Scientist: The target is a methyltransferase domain-containing protein from Cystobacterineae.

Target sequence: MQRVPEGAAVRHAFFRSAYLLGAPWDIGRPQRAFVELWEAGALSGEVLDVGCGFAENALFLAERGLRVCGVDMMEPAIQRARETAWLRRLDVDLRVGNALELATLGRRFDTVIDSALLHVFEPGDRPAFAASLASVLRPGGHYHALYFRDGPRAVPPDALSAAFGEGWRVKSLREAHYEQTDPEGALAWLATLERVAG

Starting minibinder: MRRRRFRTPREDFEEFMEAMERLLERFDELRERRGDLSDEELYNELMALFSEAIEEALEEGNPRVARMILDAAYAVLR

Here is the predicted structure of the unmutated complex.
């Protein structure tokens, strides 16, 4: 009888292959949603880019003078991101790490950005992700997430509230686009949550 | 033996289509055998089948076909 593979191991294998072959979501530039947040002055203090991939969002913010850390569990993604940072002469703290264990970074942040990571977690893992974020985001700090609105990995508003309960406040939730190599992109939500004491 | 030779886009597409036919056949067989799987478990199994097909293409020295499979996987799974 064939065993059903565990979800975490399956996702790890898939993302490893994607980053080695050239990820379909990698557009070689920051997501417009985060450029707009930066232009609006919404990204401040020390910033964590969680699930940073090739780190184009983190590198964009570092180029604008923000102190940024990027973390991704895929070593090939981080290796590529470090090469890009070096070529662009940017000083960015880029680490291989698990988004469910962010406290191991040994740092605290005022802002977290999340480009397409939240929807990768199975619904049952999202509360652990929220707790991990809470462990490194200072009270009053903001978490900005861009994630799928439609499709099999969509995260509807009630699922967001279910994962981010006590200790969090949803400040805004609006429709956005996630840009990818497909020119139409994907319909997304852009959520801003505040870490409340507690 | 030769590890690699030039390949035409038509040859790549044909290999891609063959890989997808095998993948879908395996997925259909799984669904018939395991009618007890949840939607989440079926999603994970489909992702695993795509990952296996990608690795098989790479082992055969067909990285363009591997990329075509990855693109198809992303279109289906996102």
């Amino acid at each position: 009888m064939q065993r059903v593979p565990e979800g975490a191991a399956v996702r790890h294998a898939f993302f490893r292959s994607a980053y080695l072959l050239g990820a379909p979501w990698d557009i070689g530039r920051p997501q417009r949603a985060f450029v707009e947040l930066w232009e609006a002055g919404a990204l401040s203090g020390e910033v964590l880019d969680v699930g940073c991939g090739f780190a184009e969002n983190a590198l964009f913010l570092a180029e604008r003078g923000l102190r940024v850390c990027g973390v991704d569990m895929m070593e090939p993604a981080i290796q590529r991101a470090r090469e890009t940072a070096w070529l662009r002469r940017l000083d960015v703290d880029l680490r291989v790490g698990n988004a469910l264990e962010l406290a191991t970074l040994g740092r605290r942040f005022d802002t977290v950005i999340d480009s397409a990571l939240l929807h990768v977690f199975e619904p049952g893992d999202r509360p652990a992700f929220a707790a991990s974020l809470a462990s490194v985001l200072r009270p009053g700090g903001h978490y900005h997430a861009l994630y799928f609105r439609d499709g099999p990995r969509a995260v509807p508003p009630d699922a967001l509230s279910a994962a981010f309960g006590e200790g969090w406040r949803v400040k805004s939730l609006r429709e956005a686009h996630y840009e990818q190599t497909d020119p139409e992109g994907a319909l997304a939500w852009l959520a801003t949550l505040e870490r409340v004491a507690g | 033996m030769r590890r690699r030779r030039f390949r035409t886009p038509r040859e790549d597409f044909e290999e891609f289509m063959e890989a997808m036919e095998r993948l879908l056949e395996r997925f259909d067989e799984l669904r018939e055998r395991r009618g007890d799987l949840s939607d989440e478990e079926l999603y994970n199994e489909l992702m695993a089948l795509f990952s296996e097909a990608i690795e098989e293409a790479l082992e055969e020295g067909n990285p363009r076909v591997a990329r075509m499979i990855l693109d198809a996987a992303y279109a289906v799974l996102r």

Every structure and binding outcome here is computed, not measured.

The first design makes binder changes N44V and S51V. Asn44 hydrogen-bonds to target Glu122, and Ser51 grazes target Ala13 and Phe14. Are these gain-of-affinity changes?

Colleague: No, predicted affinity drops sharply, and no reliable binding arrangement emerges. Valine's side chain cannot hydrogen-bond, which may matter at position 44. The starting design remains the baseline.

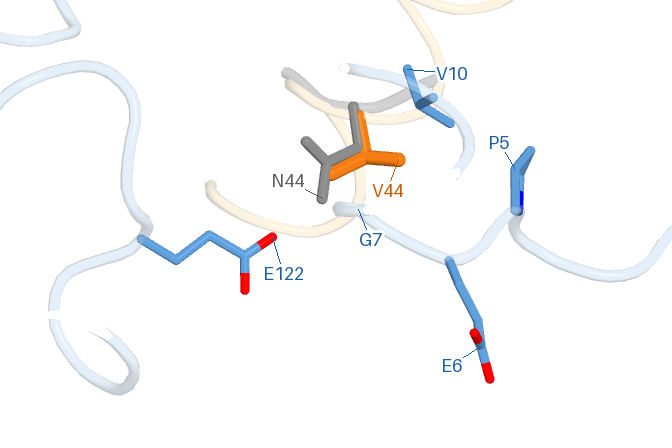
N44V overlaid on the baseline pose near target Val10 and Glu122, with the old side chain gray, the new one orange and target residues blue. These views use one predicted model apiece and draw its polar contacts as dashes; the text counts only contacts that most of the models share.

Scientist: Binder Leu58 rests against target Leu21, while Tyr74 contacts target Pro24 and Trp25 and hydrogen-bonds to Gln180. Are L58M and Y74W expected to increase affinity?

Colleague: No real difference is expected, so neither is kept. Met58 still meets target Leu21. Trp74 retains those partners and reaches target Phe148. Binder Leu77 gains target Phe14, but binder Glu40 loses its salt bridge to target Arg153. Both positions seem to accept similar chemistry.

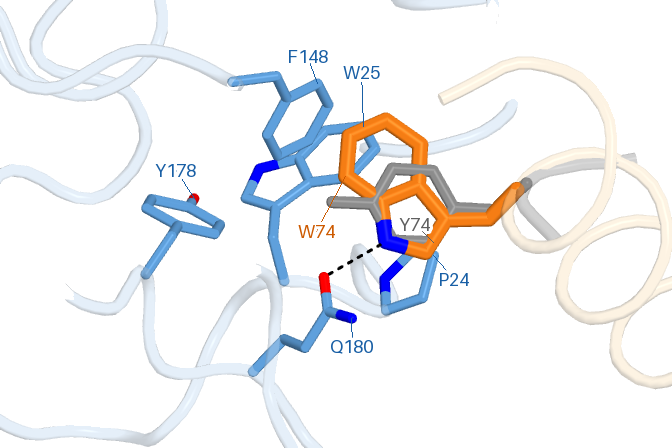
Y74W among target Pro24, Trp25, Phe148 and Gln180.

Scientist: I'm thinking about A66E and A73V, whose alanines lie against target Leu21 and Phe14, respectively. Worth it?

Colleague: Probably not; binding is predicted to fall steeply, and the binder's placement becomes uncertain. A charge beside leucine or extra bulk against phenylalanine could be responsible.

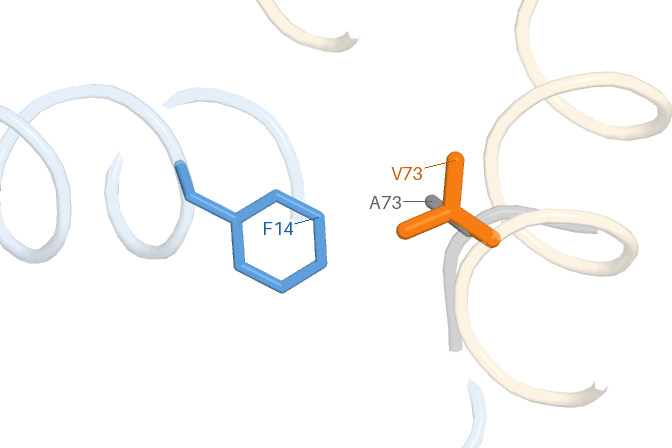
A73V overlaid on the baseline pose beside target Phe14.

Scientist: What is the impact of N44P with L70Y? Asn44 bonds to target Glu122, and Leu70 nestles among target Phe14, Ala18, Leu21 and Pro24.

Colleague: Computed binding strength decreases greatly, leaving no dependable complex. Proline may disrupt the binder's second helix, and tyrosine may be too large for leucine's space.

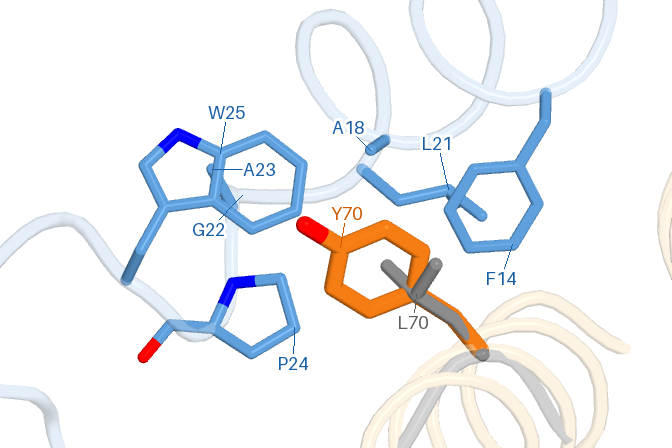
L70Y overlaid on the baseline pose among target Phe14, Ala18, Leu21 and Pro24.

Scientist: Binder Glu45 contacts target Pro5, and Asp71 skims target Pro24. Is binding preserved with E45R and D71R?

Colleague: Preserved and improved, in the prediction, making this the new baseline. Arg45 lies against target Val4, and Arg71 hydrogen-bonds to target Thr181, although binder Arg33, Arg34 and Leu37 lose their contacts with target Gln2 and Val4. Arginine's reach or charge may help, but neither change can be credited alone.

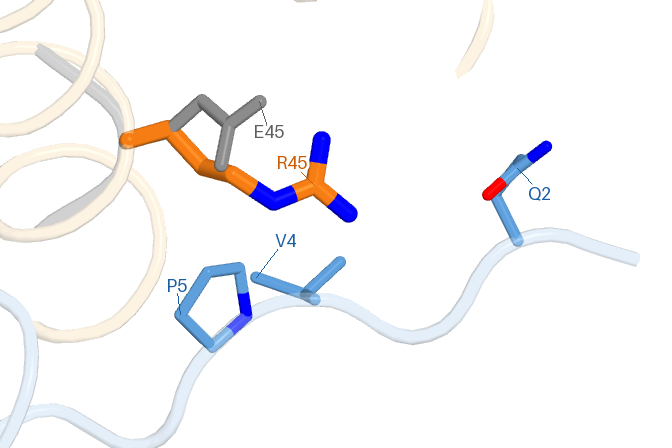
E45R near target Gln2, Val4 and Pro5.

Scientist: What do S51N and V76T do to affinity? Ser51 only brushes target Ala13 and Phe14, as Val76 does target Pro152.

Colleague: They raise predicted affinity substantially, and both join the baseline. Asn51 hydrogen-bonds to the backbone of target Val10 and fits against Ala13 and Phe14. Binder Thr76 remains peripheral, so Asn51 looks the likelier contributor, though its effect isn't isolated.

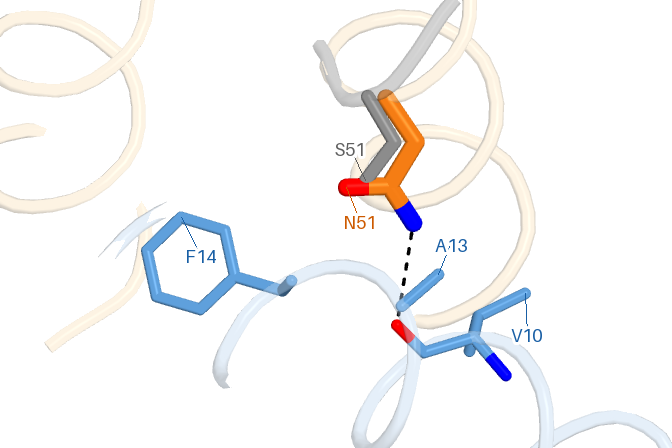
S51N beside target Val10, Ala13 and Phe14.

Scientist: Binder Arg45 now lacks a consistent partner, and Ala66 just reaches target Leu21. Is R45K with A66V a gain-of-affinity pair?

Colleague: No, modelled affinity is much lower, with no trustworthy placement. Branched valine may fit poorly in the binder's third helix, but these sparse contacts don't explain the loss.

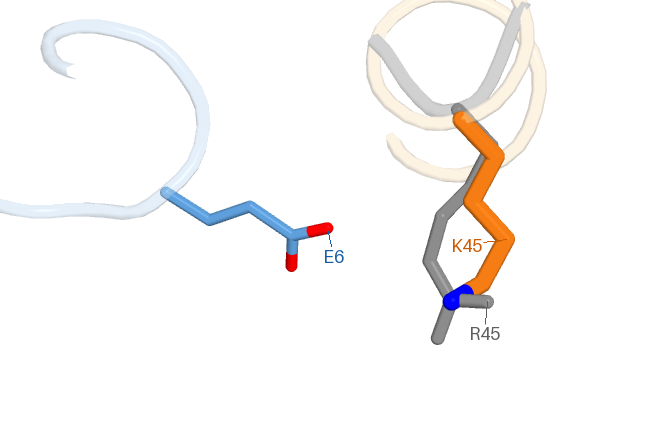
R45K overlaid on the baseline pose near target Glu6.

Scientist: Binder Leu70 sits against target Phe14 and Ala18, and Leu77 grazes target Pro152 and Arg153. Should L70T with L77V increase affinity?

Colleague: No; a large decrease is expected, and the binding geometry is unresolved. Smaller, more polar threonine probably covers the hydrophobic patch less well, though shortening Leu77 could also matter.

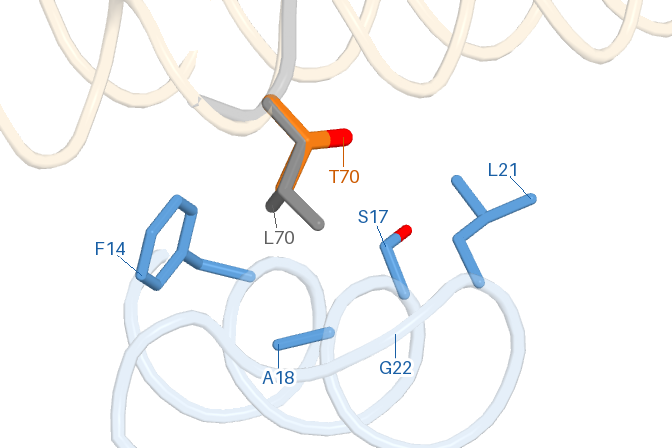
L70T overlaid on the baseline pose near target Phe14, Ala18 and Leu21.

Scientist: Is R45K worth making alongside A48V? Arg45 has no lasting contact, and Ala48 lightly meets target Val10.

Colleague: Probably not; binding is predicted to fall. Val48 presses against target Val10 and binder Leu70 gains target Ser17, but binder Asn51 loses target Ala13. Added bulk may nudge the second helix out of position.

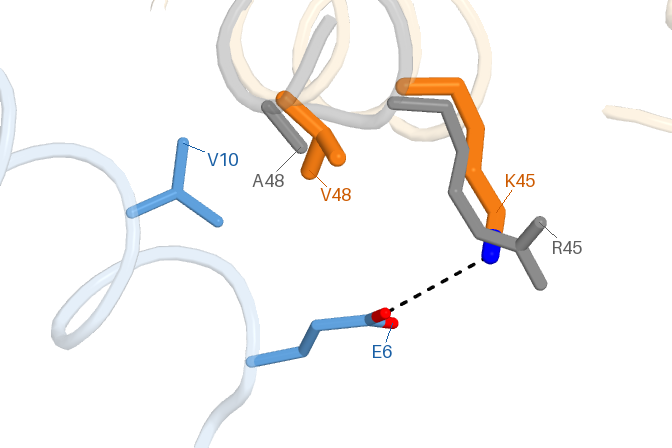
R45K and A48V near target Glu6 and Val10.

Scientist: Binder Ile54 skims target Ser17 and Leu21, as Leu77 does target Pro152 and Arg153. How do I54T and L77V affect binding strength?

Colleague: It decreases sharply in the prediction, with no settled arrangement. Such light contacts explain little; these hydrophobic residues may instead support the binder's fold.

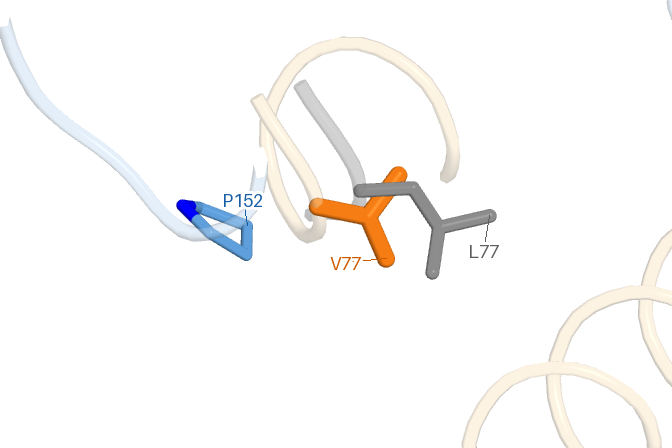
L77V overlaid on the baseline pose beside target Pro152.

Scientist: Does binding survive N51Q and R71V? Asn51 bonds to target Val10's backbone and contacts Ala13 and Phe14; Arg71 bonds to target Thr181.

Colleague: Yes, predicted binding is essentially preserved, and the baseline stays. Gln51 keeps target Ala13 and bonds to Ser17 instead, while Val71 has no stable partner. Binder Ile54, Arg67 and Leu70 gain contacts with target Phe14, Gly22 and Ser17, respectively, which may compensate.

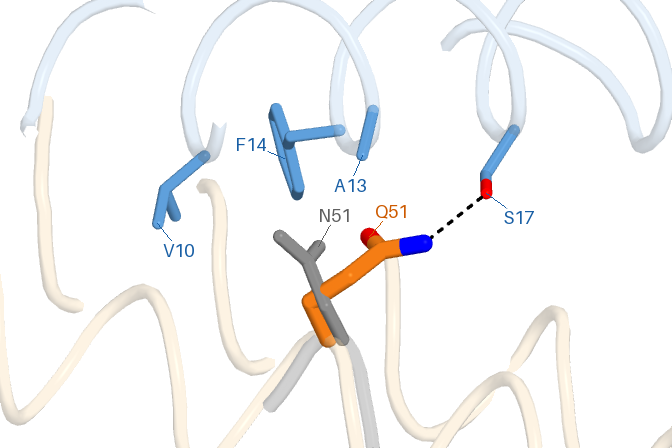
N51Q among target Val10, Ala13, Phe14 and Ser17.

Scientist: What do N44L and N51Y do to affinity? Both asparagines meet target Val10, with Asn44 also bonding to target Glu122 and Asn51 touching target Ala13 and Phe14.

Colleague: They greatly reduce computed affinity, and the binder cannot be placed reliably. Leucine cannot supply the hydrogen bond, and tyrosine may crowd the target helix.

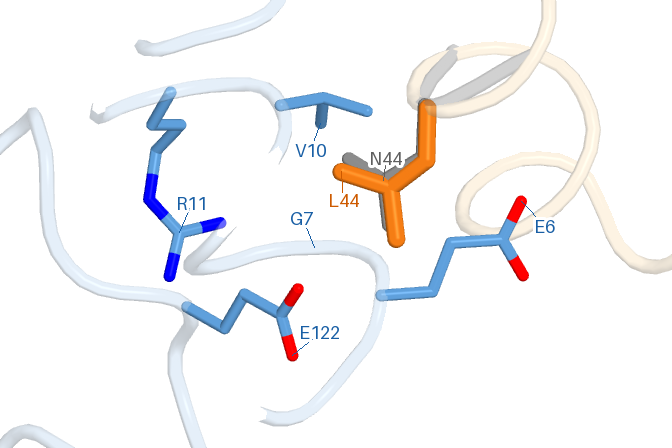
N44L overlaid on the baseline pose near target Val10, Arg11 and Glu122.

Scientist: Binder Tyr43 lies against target Pro152 and Arg153, and Ile54 brushes target Ser17 and Leu21. Do Y43F and I54K bring an affinity gain?

Colleague: No, a large loss is predicted, without a convincing complex. Lysine may put charge in a hydrophobic spot, though removing tyrosine's hydroxyl could contribute.

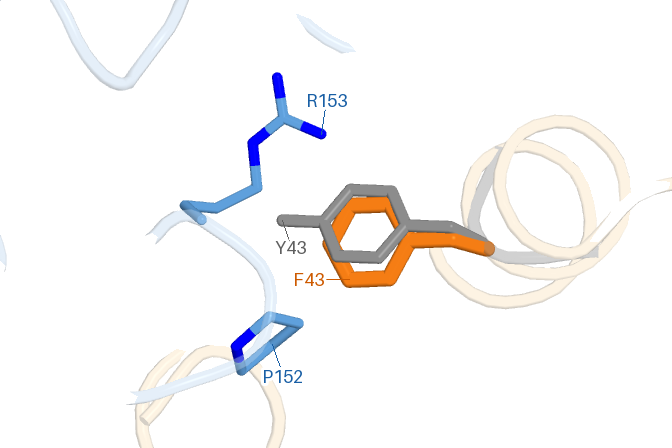
Y43F overlaid on the baseline pose beside target Pro152 and Arg153.

Scientist: Are T76W and L77E expected to increase affinity? Thr76 and Leu77 both graze target Pro152, and the leucine also skims target Arg153.

Colleague: No; a steep decrease is expected. Trp76 still hardly engages, while Glu77 rests against target Arg153. Binder Arg78 gains a bond to target Gly185's backbone, but binder Met47 loses target Arg11. Placing glutamate near a positive charge may not repay the loss of leucine.

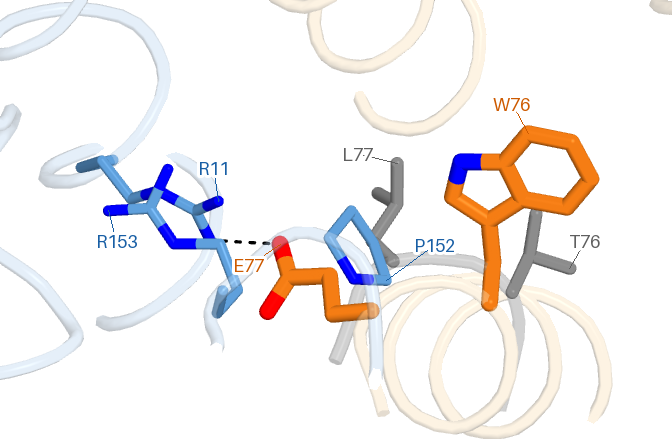
L77E and T76W near target Arg11, Pro152 and Arg153.

Scientist: How about Y43D and A73V? Tyr43 covers target Pro152 and Arg153, and Ala73 meets target Phe14. Worthwhile?

Colleague: Probably not; predicted binding is far weaker. Asp43 holds no consistent contact, while Val73 keeps target Phe14. Binder Leu70 gains neighbors, but binder Glu40 and Asn44 lose interactions with target Glu122, and binder Asn51 with target Phe14. Losing the ring or enlarging the alanine may shift the interface.

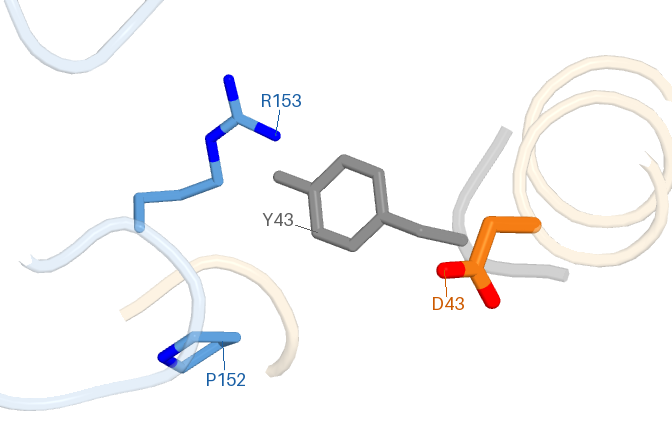
Y43D beside target Pro152 and Arg153.

Scientist: Binder Asn44 touches target Val10 and bonds to Glu122; Ile54 just reaches target Ser17 and Leu21. What impact do N44Q and I54Q have?

Colleague: Modelled binding strength decreases greatly, and the binder's position is unclear. Glutamine keeps the amide at 44, so length may matter there, or position 54 may need to stay hydrophobic.

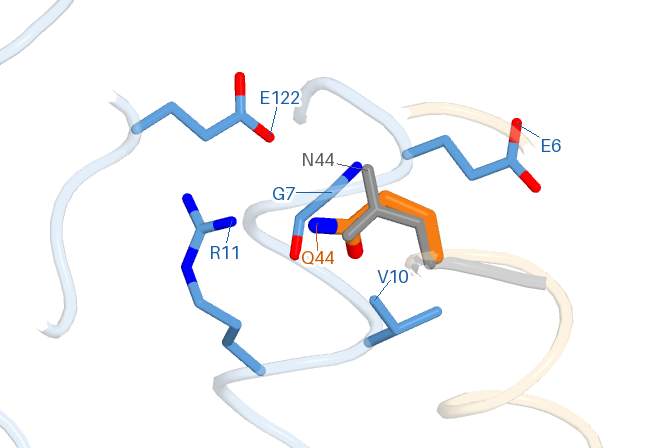
N44Q overlaid on the baseline pose near target Val10 and Glu122.

Scientist: Is binding preserved with L70K and L77A? Leu70 contacts target Phe14 and Ala18, and Leu77 brushes target Pro152 and Arg153.

Colleague: No, it is predicted to be much reduced, with no credible arrangement. Lysine probably suits that nonpolar patch poorly, and alanine removes most of Leu77's bulk.

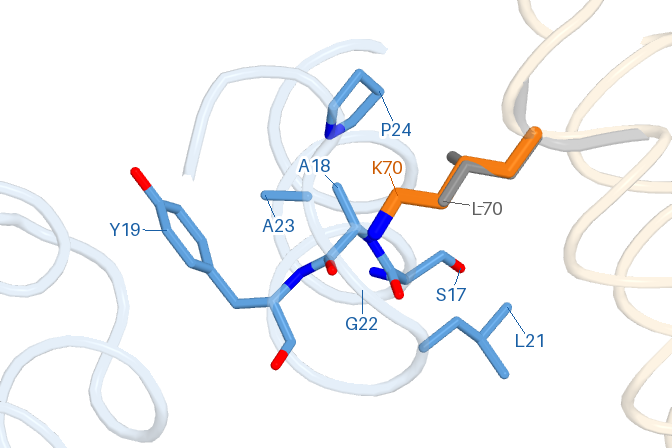
L70K overlaid on the baseline pose near target Ala18, Leu21 and Pro24.

Scientist: Which design comes out best overall?

Colleague: The one carrying E45R, S51N, D71R and V76T, which is predicted to bind far better than the start.

Its sequence: MRRRRFRTPREDFEEFMEAMERLLERFDELRERRGDLSDEELYNRLMALFNEAIEEALEEGNPRVARMILRAAYATLR

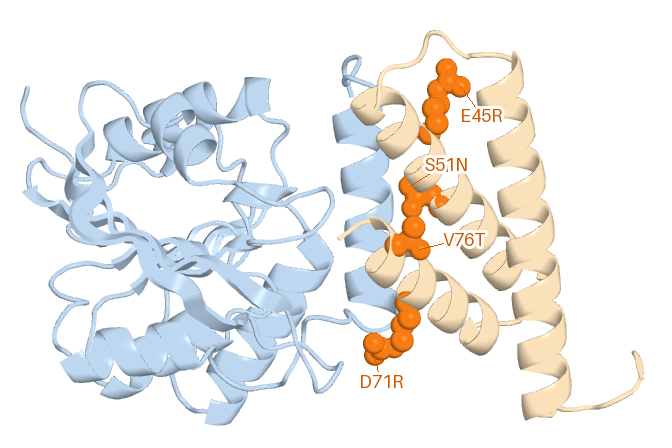
The final complex, with the target pale blue, the binder pale orange and side chains that differ from the start as orange spheres.

Scientist: So what does this target want from a binder?

Colleague: The predictions favor nonpolar cover for the target helix from Val10 to Leu21, especially Phe14, supplied by binder Met47, Leu58, Leu70 and Ala73. Aromatic rings flank it: binder Tyr43 against target Pro152 and Arg153, and tyrosine or tryptophan at 74 against target Pro24 and Trp25.

They also favor well-placed polar groups: binder Asn44 for target Glu122, an amide at 51 for the target helix, and binder Arg78 for target Gln180 and Asp182. Binder Arg71's bond to target Thr181 appears replaceable.

They disfavor replacing binder Asn44, enlarging the alanines at 48, 66 and 73, or putting smaller or polar residues at 54, 70 and 77. Because the changes all come in pairs, each single-position preference remains an inference.